Tuning a nanobody against a DUF3782 protein

The target is a DUF3782 domain-containing protein from Cyanophyceae: MANSSDYQLGSIMAEVKLSSKHLNSLKKFIEDALTERRQELQEEIKRTQERITFFENKYQMQTQEFLRRFENNELQHTLDFDEWMGEAWMLEALLQDKEEIEEIEFVD

The starting binder is a 116-residue nanobody: QLQLVESGGGLVQAGGSLRLSCTASGSSLLMGWFRQGPGKEREFVAVITTSRGTTYYVDSVKGRFTISRDNAKNTLYLQMNSLKSEDTAVYYCAAWRPGDESSSYWGKGTRVTVSS

Predicted complex (target, then binder):
Amino acid sequence: MANSSDYQLGSIMAEVKLSSKHLNSLKKFIEDALTERRQELQEEIKRTQERITFFENKYQMQTQEFLRRFENNELQHTLDFDEWMGEAWMLEALLQDKEEIEEIEFVD
Amino acid sequence: QLQLVESGGGLVQAGGSLRLSCTASGSSLLMGWFRQGPGKEREFVAVITTSRGTTYYVDSVKGRFTISRDNAKNTLYLQMNSLKSEDTAVYYCAAWRPGDESSSYWGKGTRVTVSS
């Protein structure tokens, strides 16, 4: 039987066991670091989305259509288009990072 | 400021191979290669994301060029196989970082000449 929700997601969950004489302090440190990284990601995503929206409004074109034309060299390269492409691809990478950090669970 | 330094360009005969490198002075989220041939506009070649290594290529280089990255060395590569005369260009490394006031950074380029 080849049907599984794990295969639908395309990922494998792994567990790491940590031991320490100061386990509560270690757990707190990790939780704080994850919270801080989550906040940084959210701020970076917001800024990137705002720049993308700026370009979409300026050029009256949705980013998906822009990327298709840019990647096929159908558009003349300008500083704006170089930035727009970079912001759009960075957004995809940032969302991947956010998804990965949100999947982290502390297990007993 | 992120600095990018390309290397590996040179003269090669059609059908040959070259590997371009680009060393970055720091980390970035997205890196890529662009090129500008004689009398032509700069064009997109390939990009790669740092986290998952997702890649995109212009159709004209698919199957011949491979973009890759060594995260430990902050170095971007472009393996160019089956080179054609139309691949003659100055190749530019580019990088994008979120959160900086300038989101894109560019190298000065490395020249590739493909002779027939």
């Amino acid at each position: 039987m080849a049907n599984s929700s794990d295969y639908q997601l395309g990922s494998i969950m792994a567990e790491v066991k940590l031991s320490s004489k100061h386990l509560n302090s270690l757990k707190k440190f990790i939780e704080d670091a994850l919270t801080e990284r989550r906040q940084e990601l959210q701020e970076e995503i917001k800024r990137t989305q705002e720049r993308i929206t700026f370009f979409e409004n300026k050029y009256q074109m949705q980013t998906q259509e822009f990327l298709r034309r840019f990647e096929n060299n159908e558009l003349q390269h300008t500083l704006d288009f170089d930035e727009w492409m970079g912001e759009a691809w960075m957004l995809e990478a940032l969302l991947q990072d956010k998804e990965e950090i949100e999947e982290i669970e502390f297990v007993d | 400021q992120l600095q990018l330094v390309e290397s590996g360009g040179g003269l090669v005969q059609a059908g040959g191979s070259l590997r371009l490198s680009c060393t970055a002075s720091g980390s970035s989220l997205l890196m890529g290669w662009f090129r500008q041939g004689p009398g032509k506009e700069r064009e997109f070649v390939a990009v790669i994301t740092t986290s998952r290594g997702t890649t995109y290529y212009v159709d004209s280089v698919k199957g011949r060029f491979t973009i890759s990255r060594d995260n430990a060395k902050n170095t971007l590569y472009l393996q160019m196989n089956s080179l054609k005369s139309e691949d003659t260009a100055v190749y530019y490394c580019a990088a994008w970082r979120p959160g900086d006031e300038s989101s894109s950074y560019w190298g000065k380029g490395t020249r590739v000449t493909v002779s027939s």

The site is mostly helical. It combines hydrophobic target residues, including F70, M85, W89 and M90, with many acidic ones, including E44, D82, E83, D97 and E100. All structures and outcomes here come from computation, and none has been measured. Numbering runs sequentially along each chain and follows no antibody scheme. Each round mutates the current lead, initially the starting design, which the model cannot place reliably on the target.

We begin with D100Y, replacing a binder aspartate that has no dependable contacts. The predicted consequence is greatly strengthened binding, and the variant becomes the current lead. The nanobody now has a defined position, with Y100 against target R47. Removing a negative charge near an acidic surface may help, as may laying a ring against arginine.

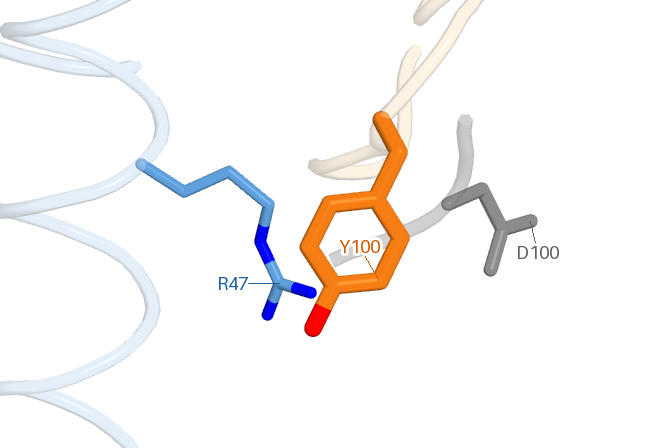
D100Y near target R47, with the old binder overlaid on the new pose, the old side chain gray, the new one orange and target residues blue. Throughout, dashed lines are the polar contacts of just the one model drawn; the text counts only contacts that most of the models share.

W96P replaces a binder tryptophan resting on target M85, G86 and M90. The model expects binding to fall sharply, so W96 stays. No reliable placement remains, probably because proline cannot cover the same hydrophobic surface and also constrains the backbone.

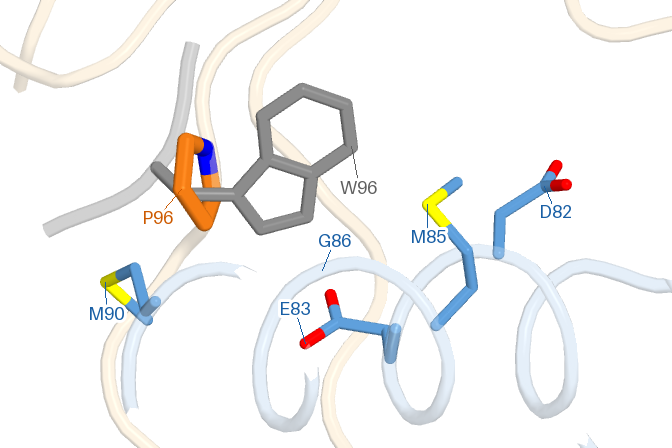
W96P overlaid on the earlier pose, near target M85, G86 and M90.

Here R97Y is examined, at a binder arginine that only grazes target M90. Predicted binding is greatly diminished, and the mutation is dropped. The complex becomes uncertain, which so slight a contact does not explain.

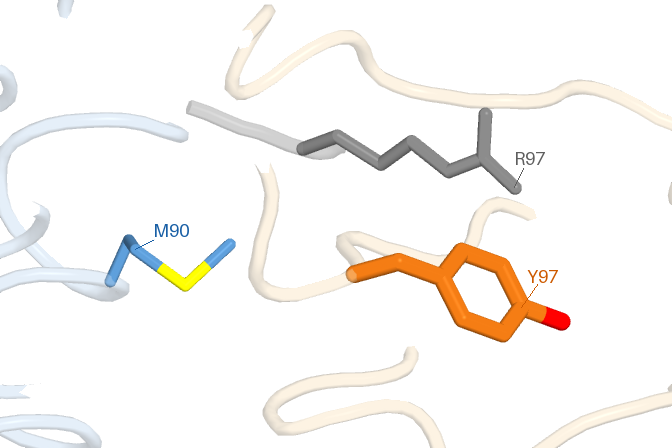
R97Y beside target M90.

S104Y changes a binder serine that hydrogen-bonds to target E83. Predicted affinity goes far down, so serine is kept. The variant has no convincing binding position. Tyrosine also has a hydroxyl, but its ring probably holds that group too far out and crowds the helix.

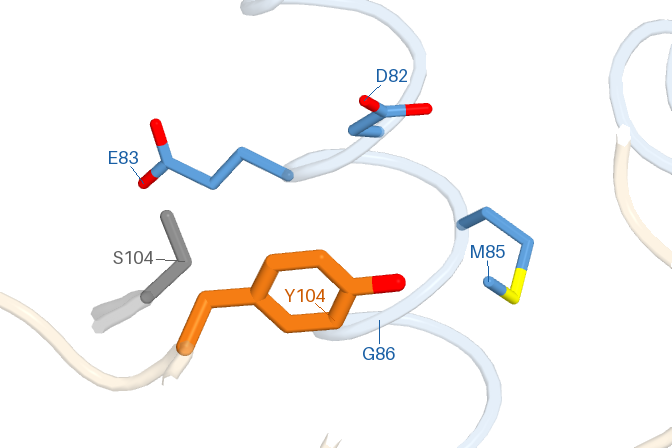
S104Y with target D82, E83, M85 and G86.

P98E removes a binder proline lying against target E44. The computed consequence is much weaker binding, and the current lead stands. The model loses track of where the nanobody sits, plausibly because the loop has given up rigidity and gained an acid beside another acid.

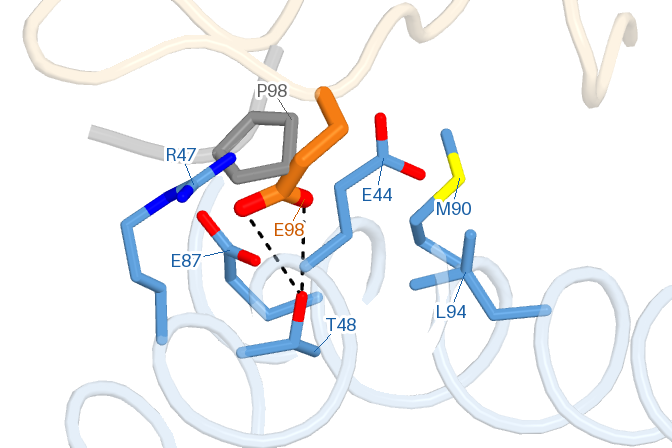
P98E among target residues including E44, R47 and M90.

T49W enlarges a binder threonine that touches target A93. The model expects binding to fall, so T49 remains. The tryptophan lies against target E92, while binder L30 gains contact with target M90 and binder R52 forms a salt bridge to target D97. The bulky ring may shift the fit unfavorably despite these additions.

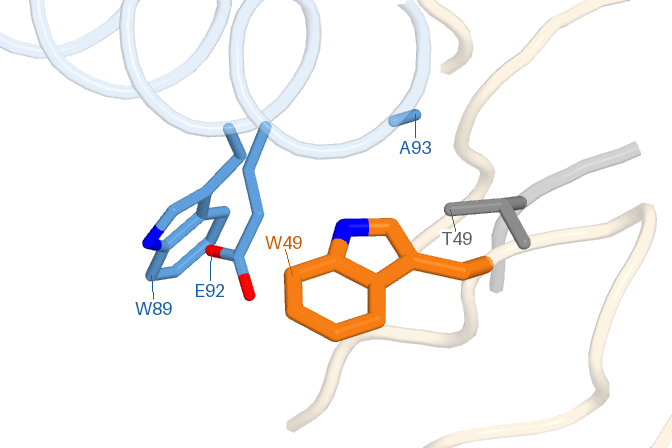
T49W with target W89, E92 and A93.

The next round examines G99P, where the binder glycine brushes target R47. Modelled binding is greatly diminished, and glycine stays. No trustworthy arrangement emerges, perhaps because the loop needs a backbone shape that proline cannot adopt.

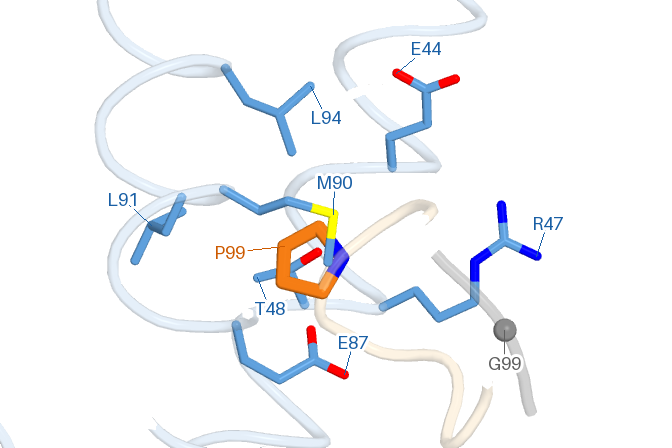
G99P overlaid on the earlier pose, near target E44, R47 and M90.

W96F puts a smaller aromatic ring where the binder meets target M85, G86 and M90. Predicted affinity drops steeply, and the mutation is set aside. As with proline, the placement is uncertain, suggesting that tryptophan's particular size or its ring NH matters.

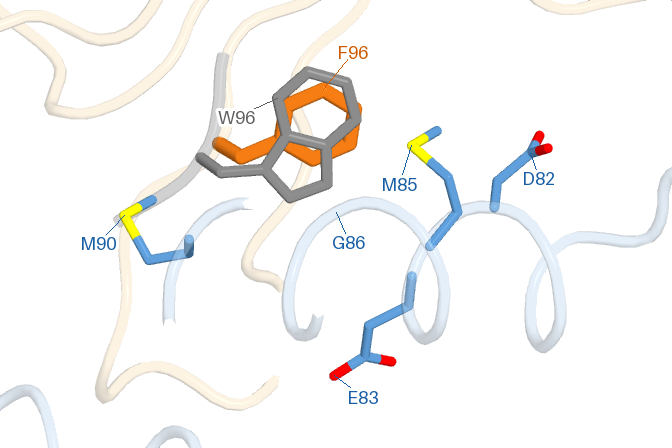
W96F with target D82, E83, M85, G86 and M90.

G99E returns to the binder glycine that lightly touches target R47. The predicted consequence is severely weakened binding, leaving the current lead unchanged. Although glutamate could in principle pair with arginine, no dependable complex forms. Together with G99P, this suggests a need for glycine's small size or backbone freedom.

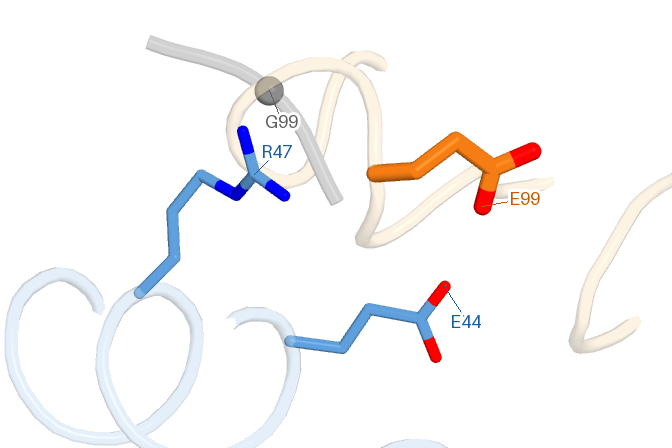
G99E overlaid on the earlier pose, near target E44 and R47.

R52K alters a binder arginine that leans on target Q96 and forms a salt bridge with target E100. The model expects binding to hold, and R52 is retained. Lysine keeps the Q96 contact without the bridge, while binder L30 now touches target G86. That bridge therefore seems dispensable here.

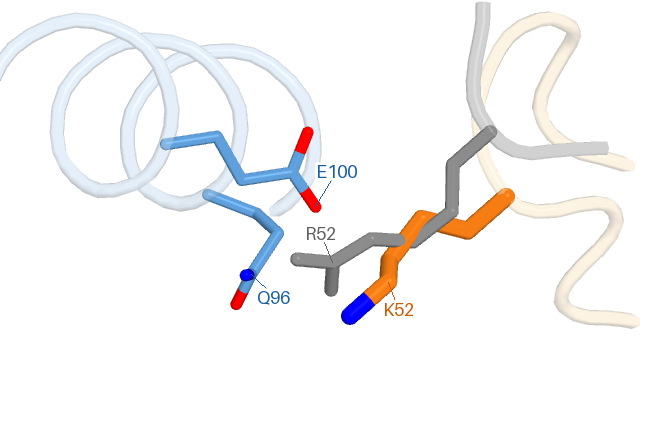
R52K with target Q96 and E100.

R52G removes the same side chain, which reaches target Q96 and E100, altogether. Predicted binding is greatly diminished, so arginine stays again. The nanobody can no longer be placed with confidence. Since lysine is tolerated, the position probably needs a long or positive side chain, or a backbone less flexible than glycine's.

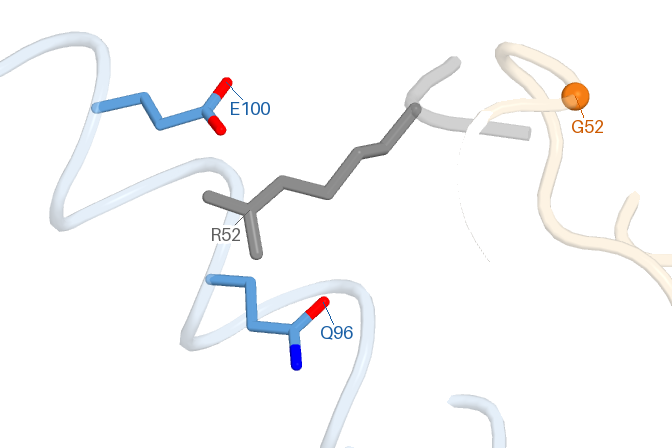
R52G overlaid on the earlier pose, near target Q96 and E100.

S51R replaces a binder serine hydrogen-bonded to target D97. Predicted affinity goes up, making D100Y/S51R the current lead. The arginine lies against D97 and forms salt bridges with both target D97 and E100. Its reach and positive charge likely suit these acids, which sit about a helical turn apart.

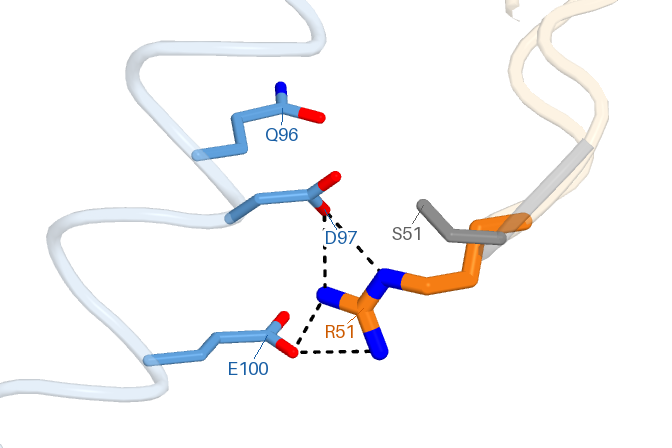
S51R with target Q96, D97 and E100.

S102T adds a methyl group to a binder serine that hydrogen-bonds to target E83. The computed consequence is roughly preserved binding, and the mutation is not adopted. Threonine only skims E83, and the backbone of binder E101 loses a hydrogen bond to target R51. Binder R52 gains one to the backbone of target Q96, which may compensate.

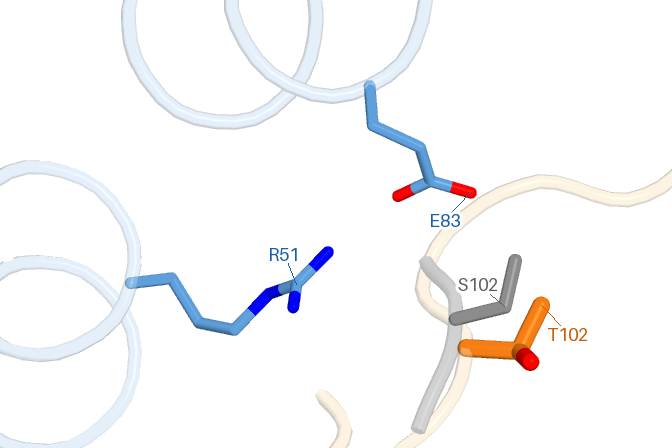
S102T with target R51 and E83.

W96P is now tried on the updated lead, where the binder tryptophan covers target M85, G86 and M90 and also hydrogen-bonds to the backbone of target D82. The model expects binding to fall heavily, so W96 is kept. With no reliable placement left, the added salt bridges apparently cannot make up for this tryptophan.

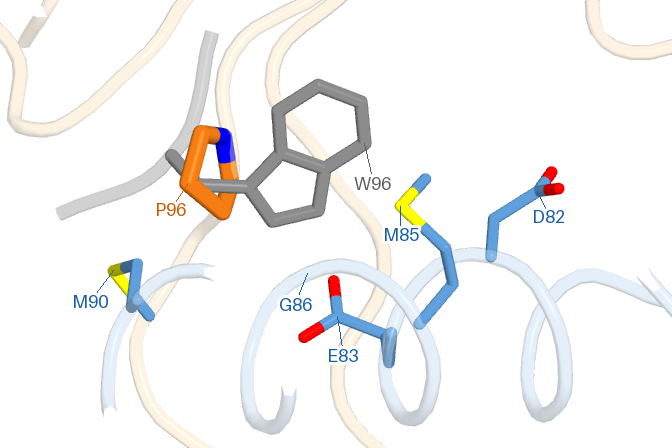
W96P overlaid on the earlier pose, near target D82, M85, G86 and M90.

W96F is also re-examined, starting from those same tryptophan contacts. Modelled binding is much diminished, and the current lead stands. The complex is again uncertain. Phenylalanine offers less surface and has no NH on its ring to donate to the target D82 backbone, and either difference could matter.

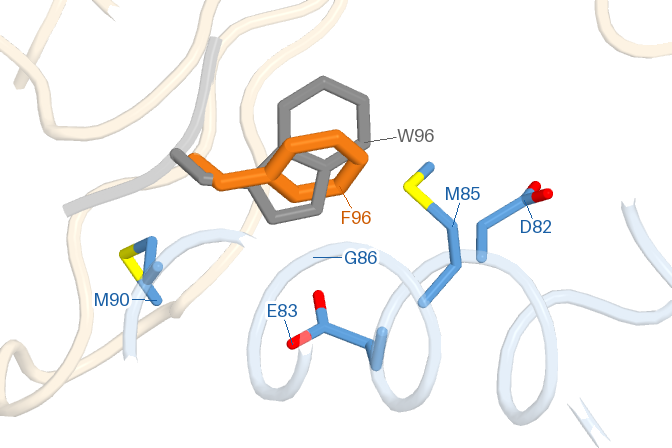
W96F overlaid on the earlier pose, near target D82, M85, G86 and M90.

S102R puts a positive charge in place of the binder serine bonded to target E83. Predicted affinity stays about the same, so serine remains. Arginine makes only glancing contact with E83, and binder S103 loses a hydrogen bond to that residue. New hydrogen bonds from the backbones of binder F44 and G99, to target N73 and R47 respectively, may offset the losses.

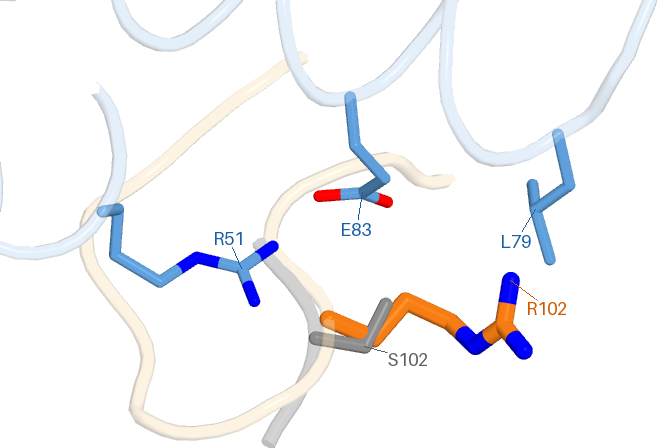
S102R with target R51, L79 and E83.

Y56M changes a binder tyrosine that rests on target W89 and hydrogen-bonds to target E92. The predicted consequence is stronger binding, and Y56M joins the current lead. Methionine contacts target E71 and W89, and other binder residues adjust. T49 moves from target A93 to W89, while F44 leaves W89 and hydrogen-bonds through its backbone to target N73. R52 trades packing against target E100 for a hydrogen bond to the backbone of target A93. The flexible methionine may let this face settle better around W89.

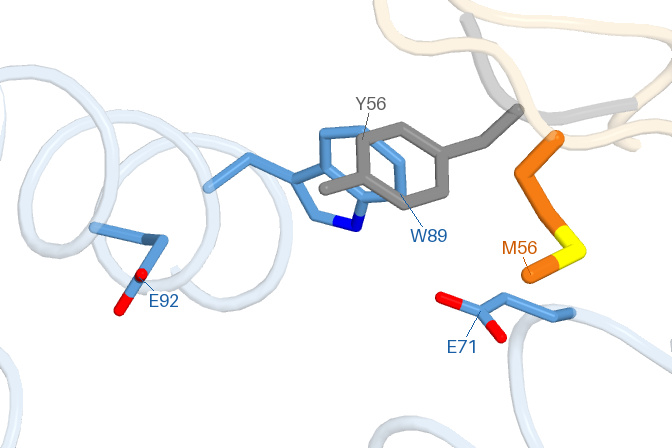
Y56M with target E71, W89 and E92.

S102T is tried in this background, where the binder serine still hydrogen-bonds to target E83. The model expects binding to hold, and the current lead is unchanged. Threonine just brushes target R51 and E83, again suggesting that this hydrogen bond is expendable.

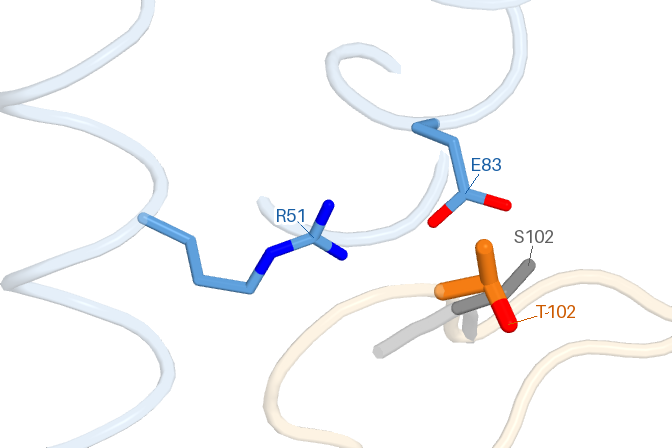
S102T beside target R51 and E83.

P98E is revisited, with the binder proline now touching target E44 and M90. Predicted binding is greatly diminished, so proline stays. The glutamate sits against E44, bringing like charges together. Binder R42 and V47 lose their packing with target H77 and M85 respectively, and binder R52 loses its bond to the target A93 backbone. Repulsion and a looser loop probably disturb the wider interface.

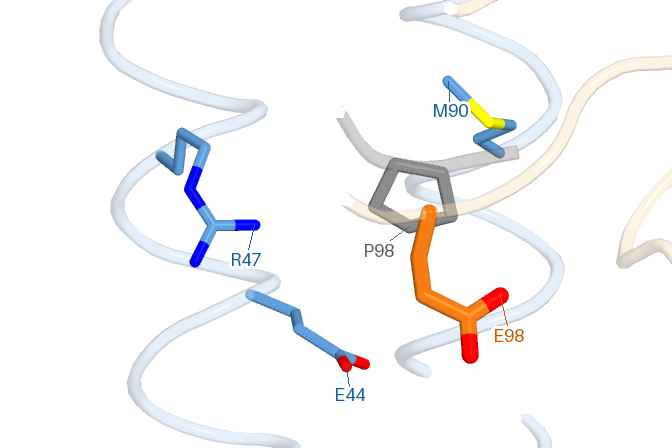
P98E with target E44, R47 and M90.

The best design overall is S51R/Y56M/D100Y, with a confidently modelled interface and far better predicted binding than the start. Its sequence is: QLQLVESGGGLVQAGGSLRLSCTASGSSLLMGWFRQGPGKEREFVAVITTRRGTTMYVDSVKGRFTISRDNAKNTLYLQMNSLKSEDTAVYYCAAWRPGYESSSYWGKGTRVTVSS

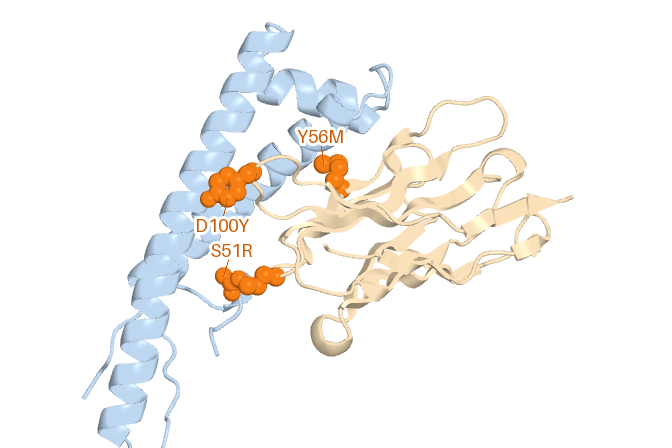
The whole final complex, with the target pale blue, the binder pale orange and side chains that differ from the start as orange spheres.

The predictions favor a binder that covers this target's hydrophobic patch and complements the surrounding acids. Binder W96 lies over target M85, G86 and M90, while L30, V47, T49, T54 and M56 gather around target W89. Arginines at binder positions 51 and 52 pair with target D97 and E100, with lysine tolerated at 52 when tried. Binder serines 102 to 104 hydrogen-bond to target E83, and position 102 also accepts threonine or arginine. Binder residues 41 to 44 engage the target loop around N73 and H77, though their importance is untested.

The predictions also favor methionine over tyrosine at binder position 56, and tyrosine over aspartate at 100. Y100 is not among the final contacts, so its benefit may lie in charge removal or loop shape. The changes to avoid are acids at binder positions 98 to 100, bulky aromatics at 49 or 104, and glycine at 52. The stretch from W96 to G99 is best left intact, since every substitution tried there sharply lowers predicted binding.